Client: Which surface does this antibody Fv cover on its target, a SmpA / OmlA family protein from Sphingomonadales?

Target: MIRKLAIFAMLPAVAGCASTIPPPAPALPTAAQSALNDVAGLDLVMGKTARQLVRLFGNPRADVSEPPARKLQFSSGACILDAYLYPSPNGGENRVTHIDTRRSDGAVVDRVSCVNALRTR

Starting Fv: VH: EVQLVQSGAEVKKPGESLKISCKGSGYTFTNEFIGWVRQMPGKGLEWMGDIFLHPSQATYSEKFKVQVTISADKSISTAYLQWSSLKASDTAMYYCAREGDSDYDGSDDGFQYWGQGTLVTVSS VL: DIVMTQTPLSLSVTPGQPASISCRSSQSLVDSDGDIKLHWYLQKPGQSPQLLIYKASNRLSGVPDRFSGSGSGTDFTLKISRVEAEDVGVYYCSQNYGITDTFGQGTKVEIK

Consultant: It covers an arginine-rich helical patch, including target R51, Q52, R55 and L56, plus strands and loops bearing R70, E93 and R95. All structures and outcomes here are computed, with nothing measured. HC and LC mark the binder's heavy and light chains, and numbering runs sequentially along each chain.

Client: The first step combines HC Q57→E with LC S32→Y, D33→Y and D101→Y. What happens?

Consultant: Predicted affinity falls sharply. The original residues form hydrogen bonds to the target and salt bridges with its R51, R55 and R70. The variant cannot be placed reliably, so its contacts are unknown. The starting design remains the baseline.

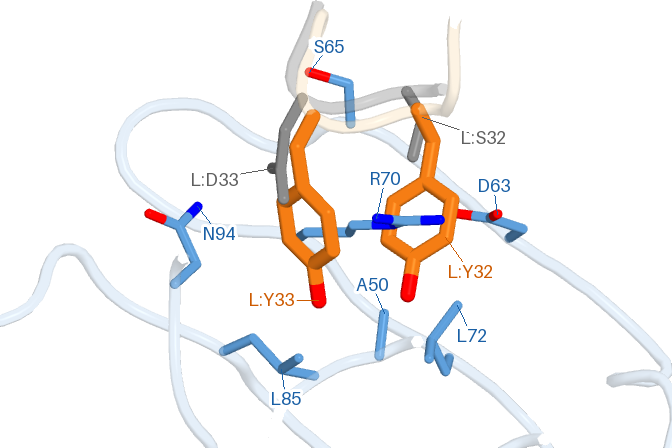
LC D33→Y and S32→Y are overlaid on the earlier pose near target D63, R70 and N94, with old side chains gray, new ones orange and target residues blue. These views use one predicted model apiece and draw its polar contacts as dashes; the text follows the consensus of the predictions, so the two can differ.

Client: What about HC F33→I alone?

Consultant: Predicted binding is stronger, making this the baseline. Phenylalanine rests against target R51 and R55, whereas isoleucine only grazes them. HC D50 gains a salt bridge to target R51, so the smaller side chain may let that arginine approach its acidic partners.

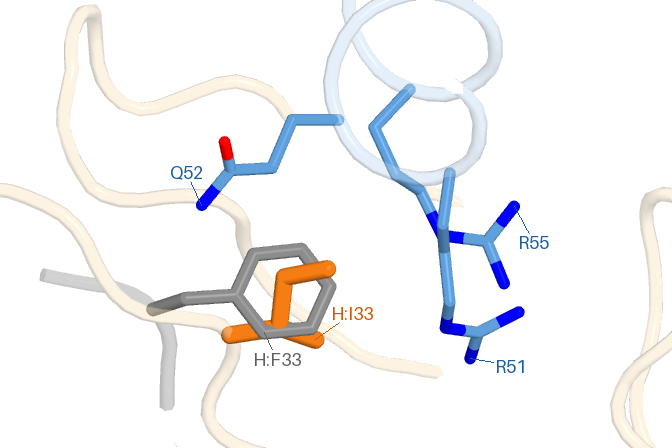
HC F33→I is shown beside target R51, Q52 and R55.

Client: And HC F52→N with T59→V?

Consultant: The modelled interaction gets weaker, so neither is kept. The ring lies against target K48, Q52, R55 and L56, a patch asparagine hardly reaches. Valine preserves threonine's contact with target R55, which makes the lost ring the likelier cause.

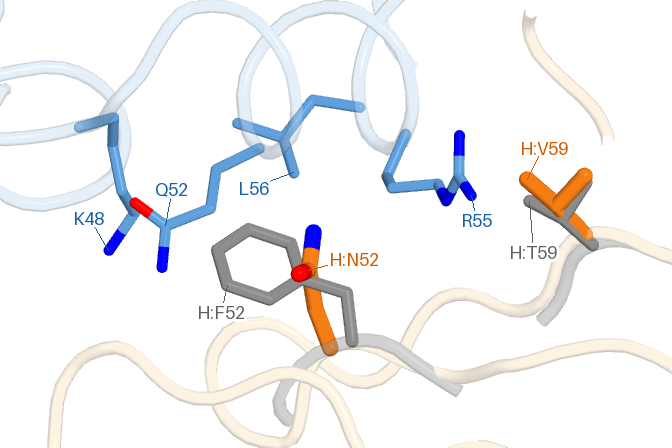
HC F52→N and T59→V appear with target K48, Q52, R55 and L56.

Client: How does LC D101→R fare?

Consultant: It is predicted to diminish binding and is dropped. Aspartate pairs with both target R51 and R55, while arginine puts a positive charge beside R51. Attraction probably turns into repulsion.

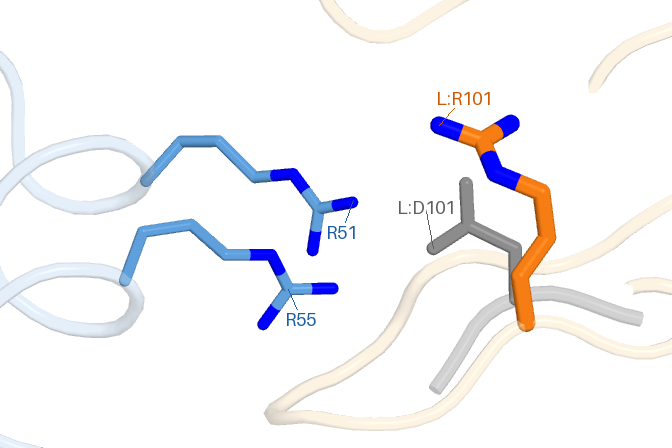
LC D101→R is drawn with target R51 and R55.

Client: What comes of HC P55→G and D103→I with LC K55→V and G98→I?

Consultant: Predicted affinity is about the same, and the baseline stands. Glycine gives up most of proline's packing against target L44, L56 and R119, and valine loses the salt bridge to target E93. Meanwhile HC I103 settles against target R95, and LC I98 brushes several residues. Gains and losses may cancel.

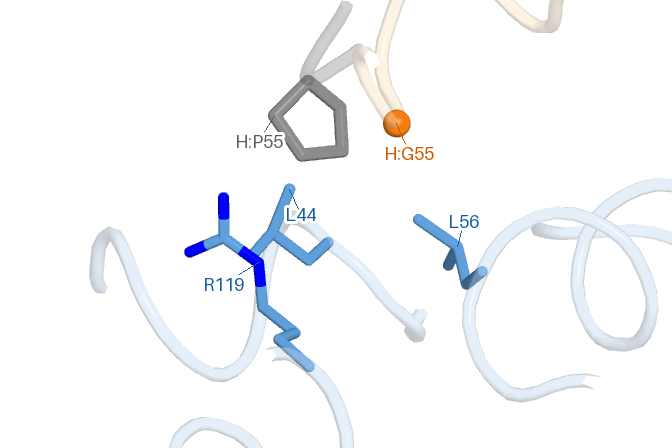
HC P55→G is shown near target L44, L56 and R119.

Client: And HC N31→R and H54→N with LC K37→R and D101→Y?

Consultant: Predicted affinity is lower, so the set is discarded. HC N54 gains a hydrogen bond to target D43, but tyrosine forfeits the salt bridges to target R51 and R55. The new arginines also sit near like charges, HC R31 by target R95 and LC R37 by target R51. Poorer charge matching is a plausible cause.

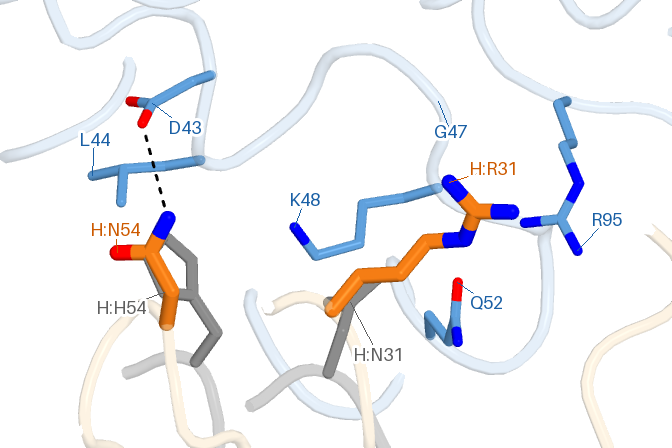
HC N31→R and H54→N appear with target D43, L44, K48, Q52 and R95.

Client: What about HC I33→L and D108→E with LC D31→N and I99→A?

Consultant: Predicted binding is weaker, and the baseline holds. LC N31 still touches target R70 but cannot form a salt bridge, and alanine loses packing against target V54 and G58. HC L33 makes only light contact, and HC E108 leaves target E93. This step alone cannot separate their effects.

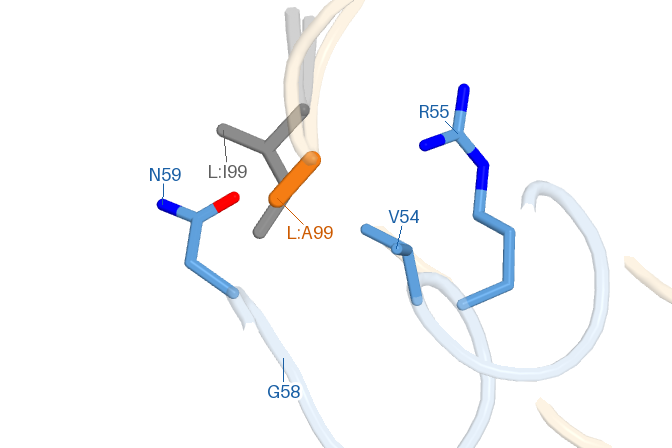
LC I99→A is drawn beside target V54, R55, G58 and N59.

Client: How do HC E32→L and LC D31→Q do?

Consultant: Predicted affinity falls, so the pair is set aside. Leucine skims target Q52, where glutamate has no steady contact. Glutamine replaces the salt bridge to target R70 with a hydrogen bond. Both neutral replacements of LC D31 accompany losses, suggesting that its charge matters.

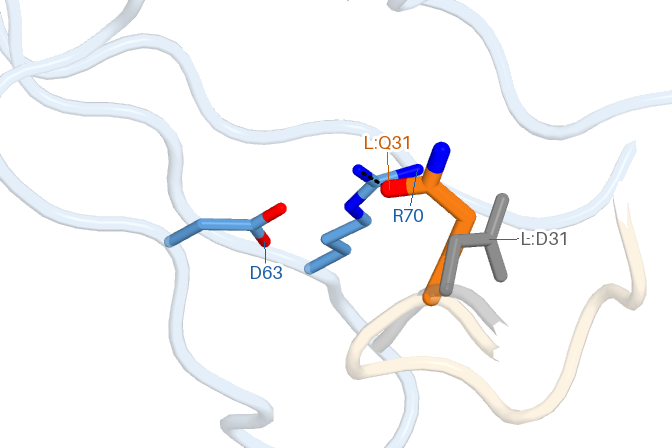
LC D31→Q is shown with target D63 and R70.

Client: And HC F52→W with LC D33→L?

Consultant: The modelled interaction gets much weaker, and neither carries forward. Tryptophan keeps most of phenylalanine's contacts but loses target R55. Leucine lies against target R70 and N94 without aspartate's salt bridge or hydrogen bond. Extra bulk, lost charge or both could be responsible.

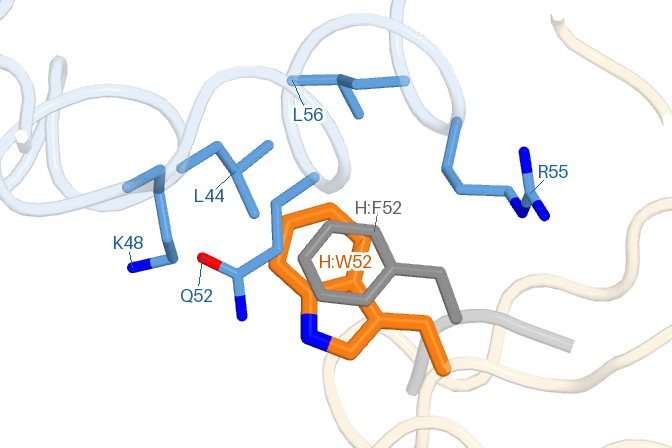
HC F52→W appears among target K48, Q52, R55 and L56.

Client: What does HC F52→Q with LC K55→N give?

Consultant: Predicted affinity is lower, leaving the baseline in place. Glutamine hydrogen-bonds to target K48 and the Q52 backbone, but surrenders packing against R55 and L56. Asparagine loses the salt bridge to target E93. The added hydrogen bonds apparently do not compensate.

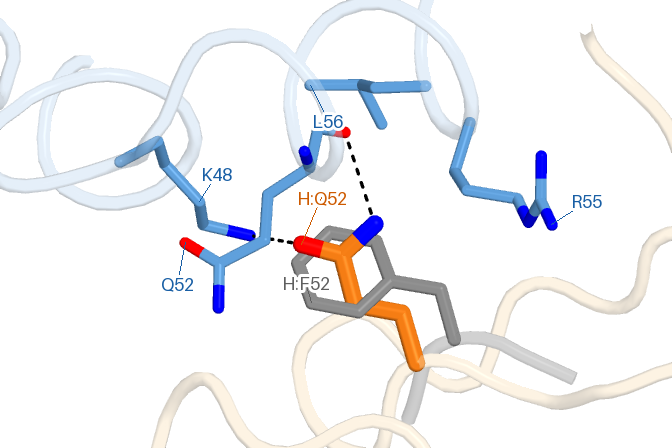
HC F52→Q is drawn with target K48, Q52, R55 and L56.

Client: And HC E99→D by itself?

Consultant: Predicted binding is essentially unchanged, so glutamate stays. The shorter aspartate packs less against target R51 but keeps the salt bridge, suggesting that charge counts for more than length here.

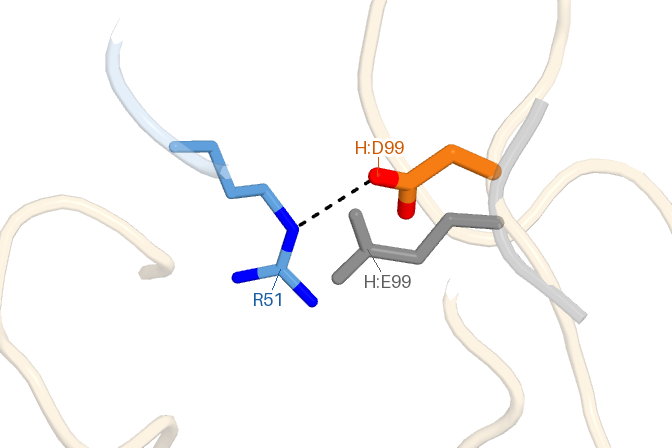
HC E99→D is shown next to target R51.

Client: What about HC I34→V and D108→E with LC L60→A and I99→A?

Consultant: Predicted affinity rises, and all four join the baseline. HC position 34 and LC position 60 have no steady target contact before or after. HC E108 moves clear of target E93, perhaps easing repulsion. LC A99 loses contact with target V54, but its backbone bonds to N59 as well as R55. No single mutation can take the credit, though the earlier loss involving HC E108 and LC A99 now points toward their companions there.

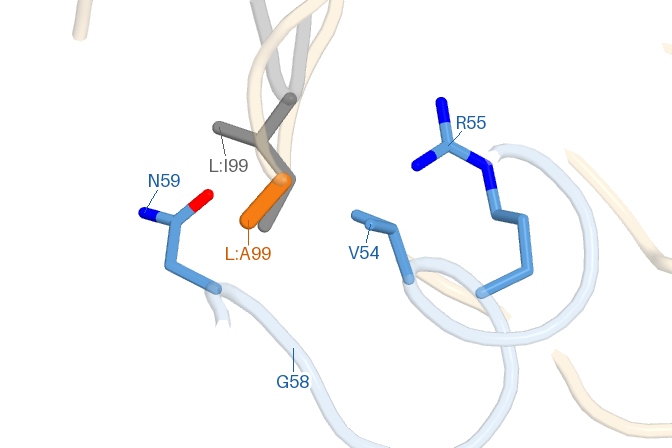
LC I99→A appears with target V54, R55, G58 and N59.

Client: How about HC E99→Y with LC N96→Y?

Consultant: The pair is predicted to diminish binding and is not kept. Both tyrosines lie against target R51, and the LC backbone hydrogen bond survives. However, HC Y99 offers that arginine a hydrogen bond in place of a salt bridge, probably a poor trade.

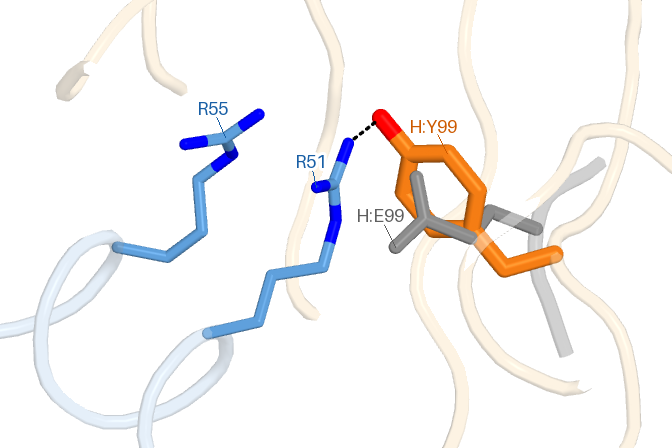
HC E99→Y is drawn near target R51 and R55.

Client: And HC E32→L with F52→L?

Consultant: Together they are predicted to boost binding, giving a new baseline. HC L52 covers the same four target residues as phenylalanine, while HC L32 lightly touches target Q52. HC N31 gains a hydrogen bond to target K48, and HC D50 regains a salt bridge to target R51. A compact hydrophobic residue may help its neighbours settle, but neither mutation is isolated.

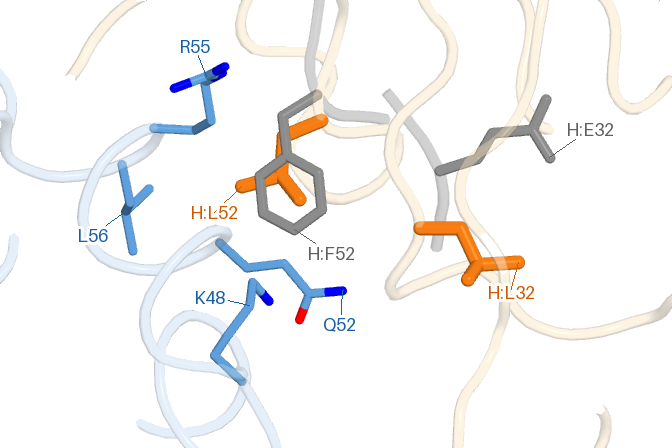
HC F52→L and E32→L are shown with target K48, Q52, R55 and L56.

Client: What follows from HC L52→R and S102→T with LC K55→N and A99→Q?

Consultant: Predicted binding is far weaker, so the baseline stays. The replaced residues contact the target's helical patch and its loop around E93, but the variant has no dependable pose for comparison. Arginine near target K48 and R55 might be repelled, though that is conjecture.

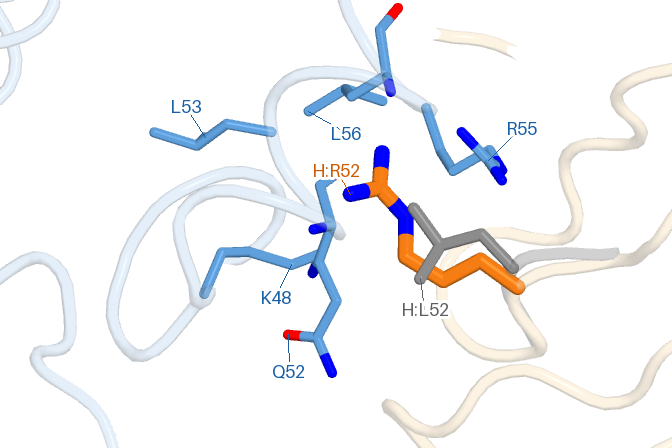
HC L52→R is overlaid on the earlier pose beside target K48, Q52, R55 and L56.

Client: Which design comes out best overall?

Consultant: The one carrying HC E32→L, F33→I, I34→V, F52→L and D108→E with LC L60→A and I99→A. Its predicted affinity is far higher than the starting design's, and its interface is modelled with confidence.

Final Fv: VH: EVQLVQSGAEVKKPGESLKISCKGSGYTFTNLIVGWVRQMPGKGLEWMGDILLHPSQATYSEKFKVQVTISADKSISTAYLQWSSLKASDTAMYYCAREGDSDYDGSEDGFQYWGQGTLVTVSS VL: DIVMTQTPLSLSVTPGQPASISCRSSQSLVDSDGDIKLHWYLQKPGQSPQLLIYKASNRASGVPDRFSGSGSGTDFTLKISRVEAEDVGVYYCSQNYGATDTFGQGTKVEIK

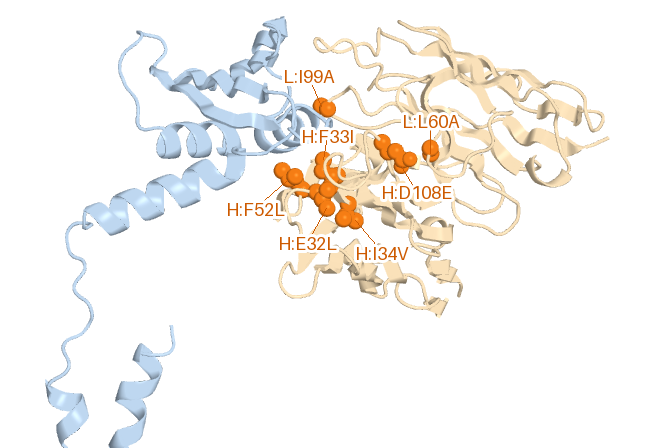
The final complex shows the target in pale blue and the binder in pale orange, with side chains that differ from the start as orange spheres.

Client: So what does this target want from a binder?

Consultant: The predictions favor acidic side chains facing its arginines: HC D50 and LC D101 at target R51 and R55, either acid at HC position 99 for target R51, and LC D31 and D33 at target R70. On the helical patch they favor moderately sized hydrophobic residues, namely isoleucine at HC position 33 and, less certainly, leucine at HC position 52. They argue against reversing the charge of LC D101. With weaker evidence, since those mutations come in groups, they also disfavor neutralizing LC D31, LC D33 or HC E99, and placing polar, positive or oversized side chains at HC position 52.